The target is a bacterial DUF4387 domain-containing protein.

Target sequence: MRLRDLASTIRSKNAGVDLITFDILFKTREAYERAKACPALSREGIARLFRIPGDRIYSYVTFDPALAIKFTLRRQRPSGSAGEHDLFGAQQYAPLLDVEVS

Starting minibinder sequence: NEEEEYEGVVLSDEETRSLMEIIAVLAKKTGENKKMSEDDKYFVVDRLMELFEFLMKGQYGKYAFLARKLSKDKKFVKLVRMLFQ

A model of the two together, with the target as the first chain:
């Protein structure tokens, strides 16, 4: 199944000039536990998905009470710089949508 | 700036744990709430996760600053109040 089918919410936002935060909220405990066990959504999997070195992952947290995975990436360019077309970071989550969760 | 006002805030381990438990309860209640839209759930949960993360990392000044800011946010307060109806 794809991540978009398991998650109730997939959002991203700027967290300052050089950070972008992603939140994934799941519909059920079962979907959340499957996602937590998925290598593609691990810290290392996120680095591969976004094609970044692992040291660009500022934080990665699983948050059981809300059935949520949250991570923050450091960007190569500050928000709003030349070449940045998503000034608020709201569309940066697109690579997550089609991640296969087995 | 206002964030600097909260530098030097220190919490005991017991205080930190108690606040983390309260935040976890609020996050769980938010996720289970049937009256909240998905956007409103995201708004609340995102801020609660940030508070929780600051406490986990011992970043008490950042916690205090954000907690104070959220206590003045009419939308946040309204939504949190809904959890106790």

All structures and outcomes here are computed predictions, and real binding may differ.

## Design 1

Three substitutions are made in the starting binder: alanine 24 to glutamate, glutamate 38 to isoleucine and aspartate 46 to threonine. Predicted binding is reduced. In the starting complex, binder Ala24 rests against target Pro65, Glu38 grazes target Ser8 and Thr9, and Asp46 forms a salt bridge with target Lys13 while lying near the target's like-charged Asp23. The variant cannot be placed reliably on the target, so its contacts offer no explanation. The starting design remains the baseline.

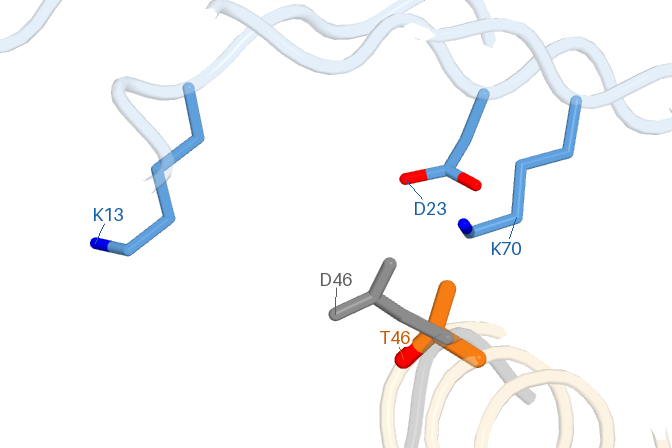
Aspartate 46 to threonine, with the old side chain in gray, the new one in orange and target Lys13, Asp23 and Lys70 in blue. Dashes in these pictures mark polar contacts in a single prediction; the text counts only contacts that most of the models share.

## Design 2

Glycine 31 to arginine, in the binder's second helix, is predicted to stabilize the complex greatly. Glycine makes no lasting contact, whereas arginine lies against target Ala66 and Leu67. Its long side chain probably covers nonpolar surface that glycine cannot reach. Binder Glu53 also gains a salt bridge with target Lys70. This design becomes the baseline.

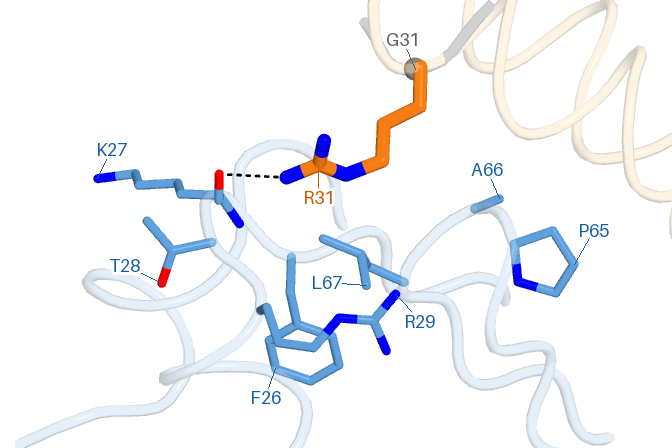
Glycine 31 to arginine, with target residues including Lys27, Arg29, Pro65, Ala66 and Leu67.

## Design 3

With lysine 28 to glutamate in the second helix, predicted binding is essentially unchanged. Either side chain only brushes target Pro65, which may be why reversing the charge matters little. Binder Arg31 gains a hydrogen bond to the backbone of target Pro65 but also approaches the target's positively charged Arg29. The substitution is not kept.

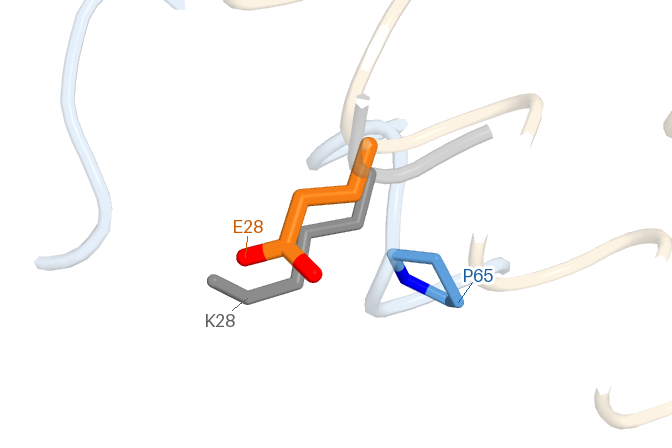
Lysine 28 to glutamate, beside target Pro65.

## Design 4

This design combines isoleucine 23 to valine in the second helix with glutamate 53 to leucine and lysine 57 to arginine in the third. It ranks about level with the baseline. Leucine keeps position 53 against target Val61 but gives up a hydrogen bond to target Ser59 and the salt bridge with target Lys70. Binder positions 23 and 57 are marginal to the interface before and after. New interactions elsewhere, including a salt bridge from binder Asp46 to target Lys70, may offset the losses. The baseline stays.

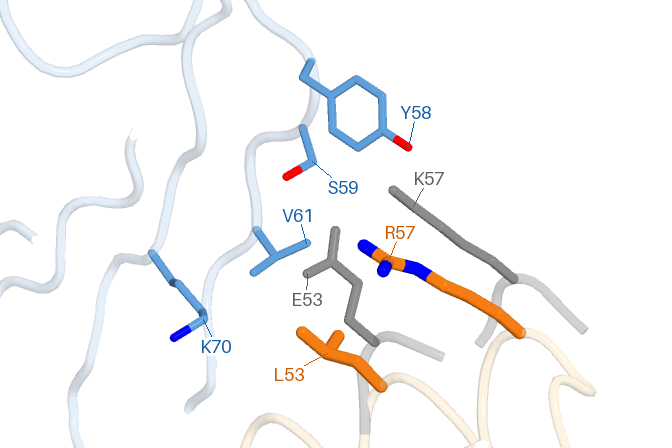
Glutamate 53 to leucine and lysine 57 to arginine, with target Tyr58, Ser59, Val61 and Lys70.

## Design 5

Alanine 27 to phenylalanine and aspartate 46 to serine together improve predicted binding. On the second helix, position 27 moves its packing from target Phe63 and Pro65 to Pro65 and Ala66. On the third, Ser46 has no stable contact, shedding both the salt bridge with target Lys13 and the likely repulsion from target Asp23. Binder Tyr42 gains a hydrogen bond to that aspartate. Added nonpolar bulk and relief of repulsion could each help, but their effects cannot be separated. Both substitutions enter the baseline.

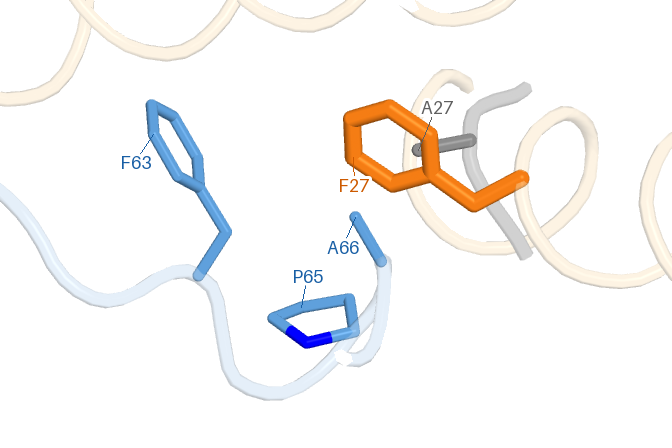
Alanine 27 to phenylalanine, with target Phe63, Pro65 and Ala66.

## Design 6

Arginine 31 to methionine is computed to be strongly unfavorable. In the baseline, the arginine lies against target Lys27 and Leu67, while methionine finds no consistent partner. The binder shifts, and its Met49 loses contact with target Ala68 and Lys70. A long, flexible side chain therefore seems insufficient without arginine's extra reach or polar tip. Arg31 is retained.

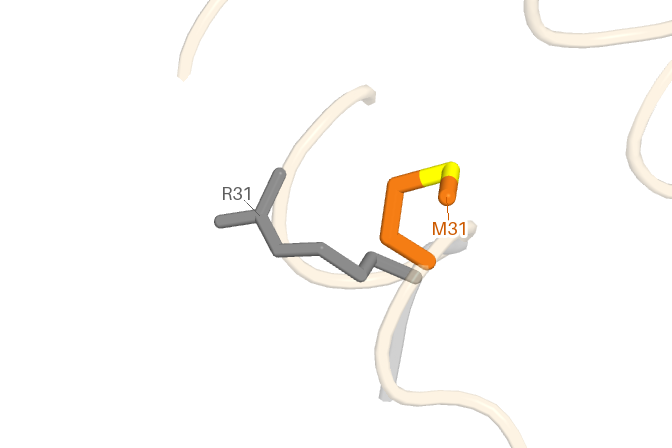
Arginine 31 to methionine, with the old binder overlaid on the new pose and no target residue near enough to draw.

## Design 7

Changing arginine 31 to asparagine and aspartate 39 to tyrosine gives a design that ranks far lower. Neither new residue engages the target, so the packing of binder Arg31 disappears along with the salt bridge from Asp39, on the third helix, to target Arg11. The binder again moves, and its Glu53 separates from target Lys70. The resemblance to Design 6 suggests that losing arginine could be enough to explain the drop. Neither substitution is kept.

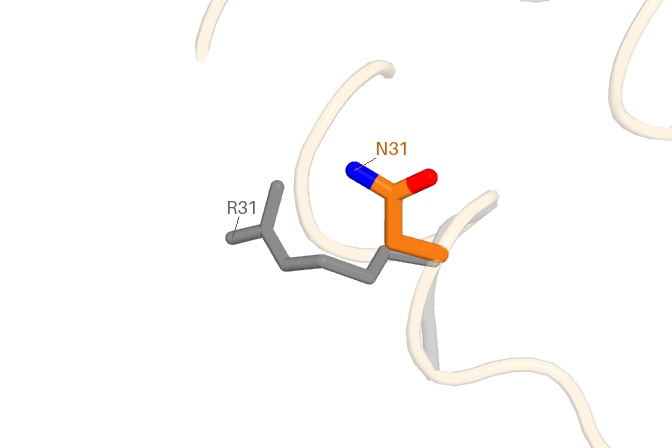
Arginine 31 to asparagine, with the old binder superimposed on the new pose and no target residue in drawing range.

## Design 8

Alanine 24 to glutamate is paired with glutamate 53 to phenylalanine, and the result is far inferior by the score. Binder Ala24 sits against target Pro65, which glutamate only skims. A larger, charged group plausibly fits poorly beside that nonpolar ring. Binder Phe53 contacts target Val61 and Phe63 but cannot keep the salt bridge with target Lys70. Either substitution may be responsible, and the baseline stands.

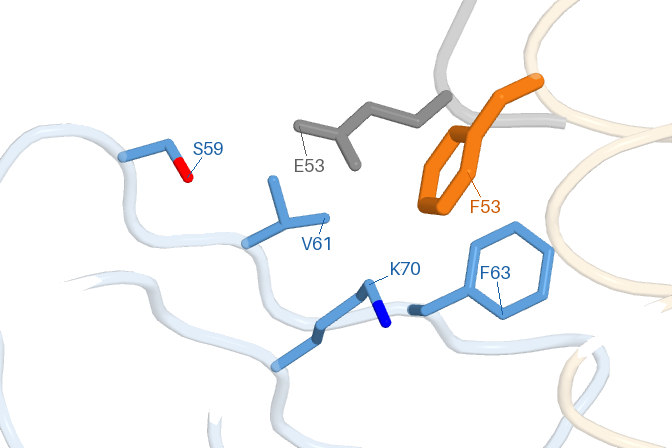
Glutamate 53 to phenylalanine, with target Ser59, Val61, Phe63 and Lys70.

## Design 9

Phenylalanine 27 to leucine is predicted to destabilize the complex markedly. Both residues touch target Pro65 and Ala66, so their partners alone do not explain the result. Nearby, binder Arg31 loses contact with target Lys27, and binder Phe52 with target Pro65. The shorter, branched leucine may support the surrounding packing less well. It is not carried forward.

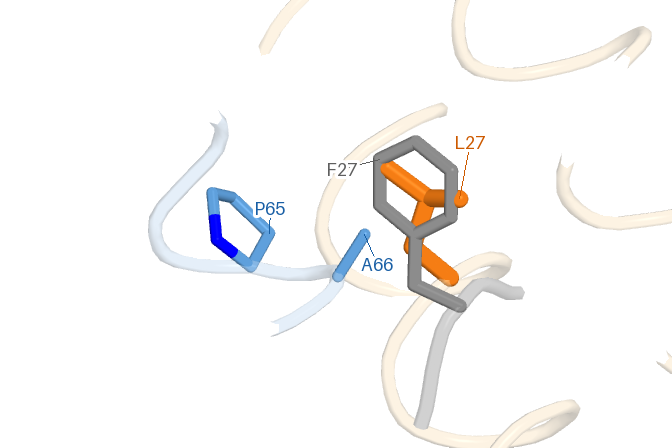
Phenylalanine 27 to leucine, beside target Pro65 and Ala66.

## Design 10

The third helix receives aspartate 39 to glutamate and methionine 56 to arginine. Predicted binding is sharply reduced. Glutamate preserves the salt bridge with target Arg11, and arginine, like methionine, only grazes target Val61 and Phe63. The visible losses lie elsewhere, as binder Glu53 parts from target Lys70 and binder Arg31 from target Lys27. A positive charge one helical turn from Glu53 might compete for that glutamate, though this design does not isolate the effect. The baseline is kept.

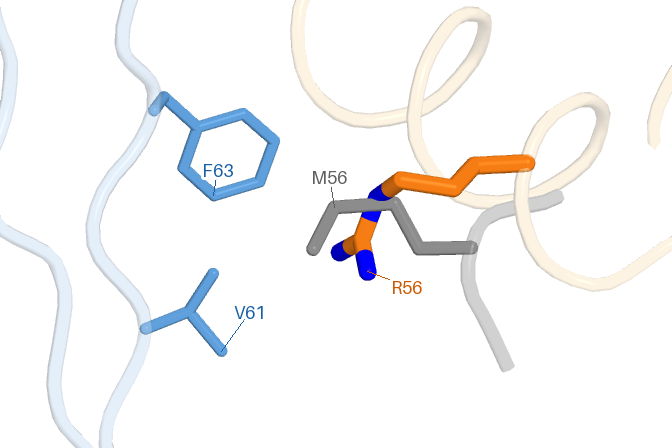
Methionine 56 to arginine, with target Val61 and Phe63.

## Design 11

The substitutions are phenylalanine 27 to methionine, glutamate 38 to asparagine and phenylalanine 52 to methionine. This design is superior by the score. Binder Met27 reaches target Phe63 as well as Pro65 and Ala66, suggesting that a flexible chain follows this nonpolar patch better than a rigid ring. Binder Arg31 also regains target Ala66.

The gain comes despite some losses. Position 38 gives up a salt bridge with target Lys27 and now only brushes target Ser8 and Thr9, while position 52 keeps target Phe63 but leaves Pro65. All three substitutions pass into the baseline, with credit belonging to the set.

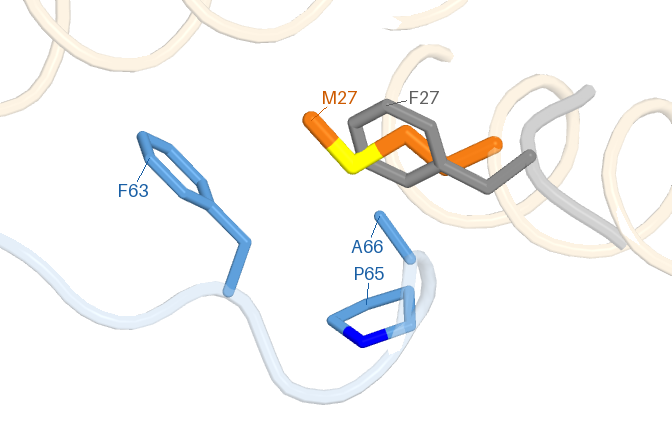
Phenylalanine 27 to methionine, with target Phe63, Pro65 and Ala66.

## Design 12

Methionine 27 to alanine with glutamate 53 to tyrosine is computed to be highly unfavorable. No dependable binding arrangement emerges, so the new contacts are unknown. The substitutions remove the side chain that spans target Phe63, Pro65 and Ala66, together with the carboxylate that links to target Ser59 and Lys70. Weakening both helices' hold at once may be too costly. The baseline stays.

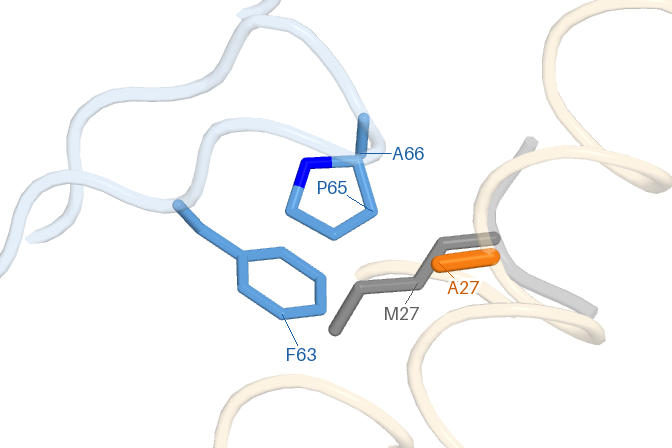
Methionine 27 to alanine, with target Phe63, Pro65 and Ala66.

## Design 13

With alanine 24 to glycine and methionine 56 to tryptophan, the design ranks far lower. In the baseline, Ala24 meets target Pro65 and Met56 meets target Val61. Both contacts vanish as the binder shifts, along with the hydrogen bond from its Glu53 to target Ser59. Glycine removes a methyl group and tends to loosen helices, while tryptophan may be too bulky here. Neither is adopted.

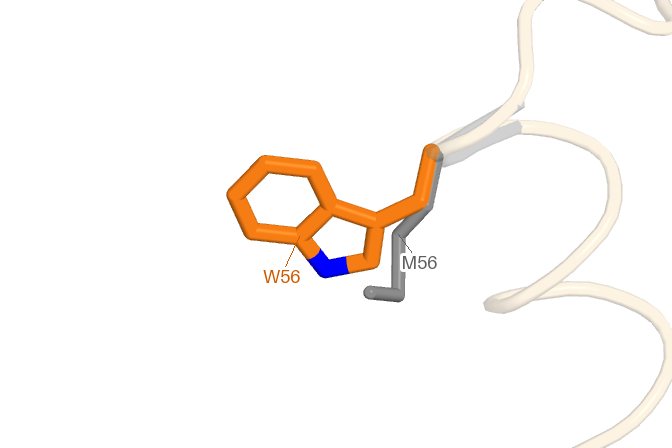
Methionine 56 to tryptophan, with the old binder overlaid on the new pose and no target residue close enough to show.

## Design 14

Alanine 24 to glycine, arginine 31 to glutamine and aspartate 39 to leucine together greatly reduce predicted binding. The binder's placement is too uncertain for contacts to be read. In the baseline, Arg31 lies on target Ala66 and Leu67 and hydrogen bonds to the backbone of target Pro65, Ala24 touches that proline, and Asp39 pairs with target Arg11. The shorter residues at 24 and 31 and the uncharged one at 39 probably cannot fill those roles. The baseline is retained.

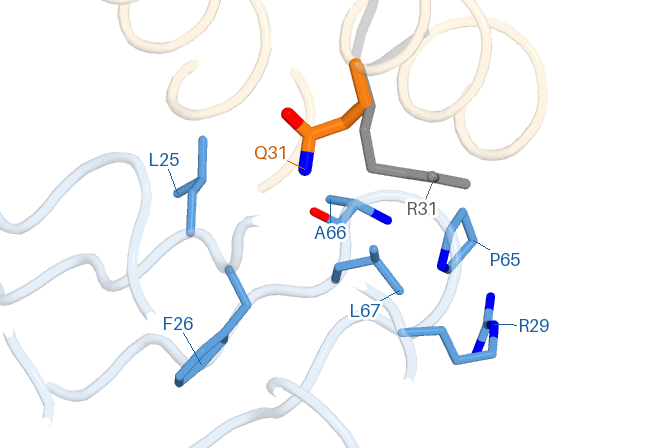
Arginine 31 to glutamine, with the variant placed on the earlier pose near target residues including Arg29, Pro65, Ala66 and Leu67.

## Design 15

This design carries alanine 24 to glutamate, asparagine 38 to arginine and glutamate 53 to aspartate. The combination is predicted to destabilize the complex severely. The binder shifts and none of the new residues holds a contact, so position 24 loses target Pro65 and position 53 loses target Ser59 and Lys70. Binder Met56 also leaves target Val61. Glutamate at 24 is a plausible cause, given Designs 1 and 8, but aspartate's shorter reach may contribute. The baseline stands.

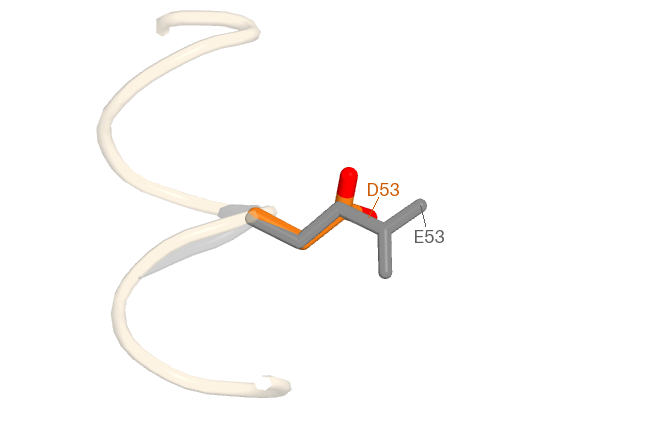
Glutamate 53 to aspartate, with the old binder superimposed on the new pose and no target residue near enough to draw.

## Design 16

Methionine 27 to phenylalanine, made alone, is far inferior by the score. The ring keeps target Pro65 and Ala66 but misses Phe63. Binder Arg31 also loses target Ala66, and binder Tyr42 loses target Leu25. This isolates a preference for methionine when the binder has Asn38 and Met52, probably because it adapts to the whole patch. Met27 stays.

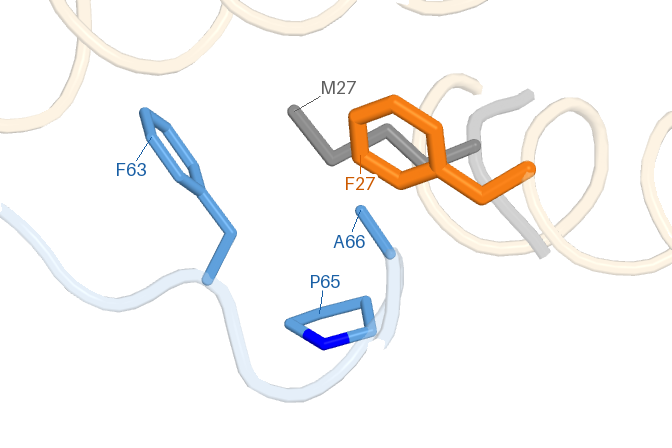
Methionine 27 to phenylalanine, with target Phe63, Pro65 and Ala66.

## Design 17

Tyrosine 42 to arginine and methionine 49 to tyrosine, both in the third helix, leave predicted binding about unchanged. In the baseline, Tyr42 lies across target Thr9, Arg11, Asp23 and Leu25, and Met49 touches target Asp23, Phe63 and Lys70. Neither replacement makes a persistent contact, and the binder sits differently on the target. The similar rank thus describes another arrangement and does not show that the original interface tolerates these substitutions. They are not kept.

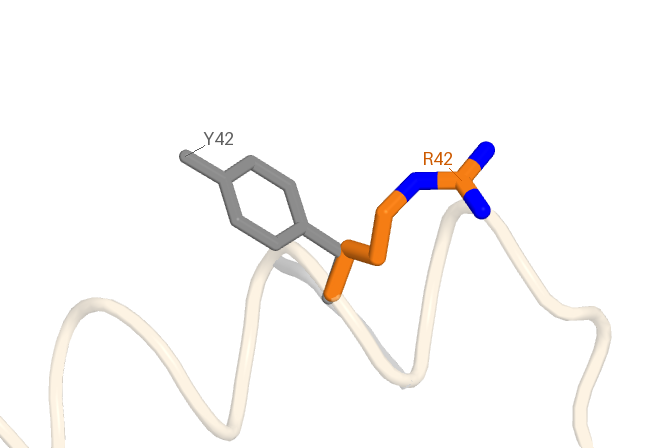
Tyrosine 42 to arginine, with the old binder overlaid on the new pose and no target residue in drawing range.

## Final design

Design 11 is the best overall and ranks far higher than the start. It carries alanine 27 to methionine, glycine 31 to arginine, glutamate 38 to asparagine, aspartate 46 to serine and phenylalanine 52 to methionine, and its interface is predicted with confidence.

Final sequence: NEEEEYEGVVLSDEETRSLMEIIAVLMKKTRENKKMSNDDKYFVVSRLMELMEFLMKGQYGKYAFLARKLSKDKKFVKLVRMLFQ

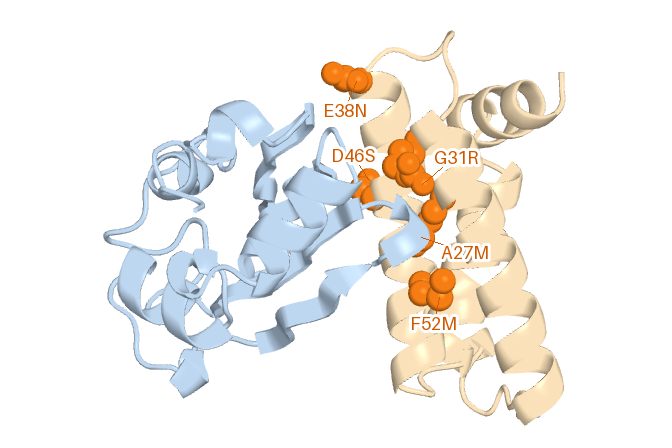
The whole final complex, with the target in pale blue, the binder in pale orange and side chains that differ from the start as orange spheres.

## What the predictions favor

On the binder's second helix, the predictions favor close coverage of the nonpolar patch formed by target Phe63, Pro65, Ala66 and Leu67. This calls for a small alanine at 24, a flexible methionine at 27, and an arginine at 31 that offers both packing and a hydrogen bond to the target backbone. Single substitutions support the choices at 27 and 31, whereas the case for Ala24 rests on combinations.

On the third helix, the favored design mixes packing with complementary charge. Binder Tyr42 and Val45 cover target Leu25, Met49 and Met52 meet target Phe63, and Met56 meets target Val61. The binder's acidic Asp39, Glu50 and Glu53 pair with target Arg11, Lys13 and Lys70, respectively, although the last pairing appears replaceable. A neutral residue at binder position 46 avoids placing like charge near target Asp23.

The predictions argue against methionine in place of binder Arg31, leucine at 27, and phenylalanine at 27 once Asn38 and Met52 are present. With less certainty, since these occur only alongside other substitutions, they also disfavor glutamate or glycine at 24, shorter amides at 31, loss of the acid at 39, aromatic residues at 53, and arginine or tryptophan at 56.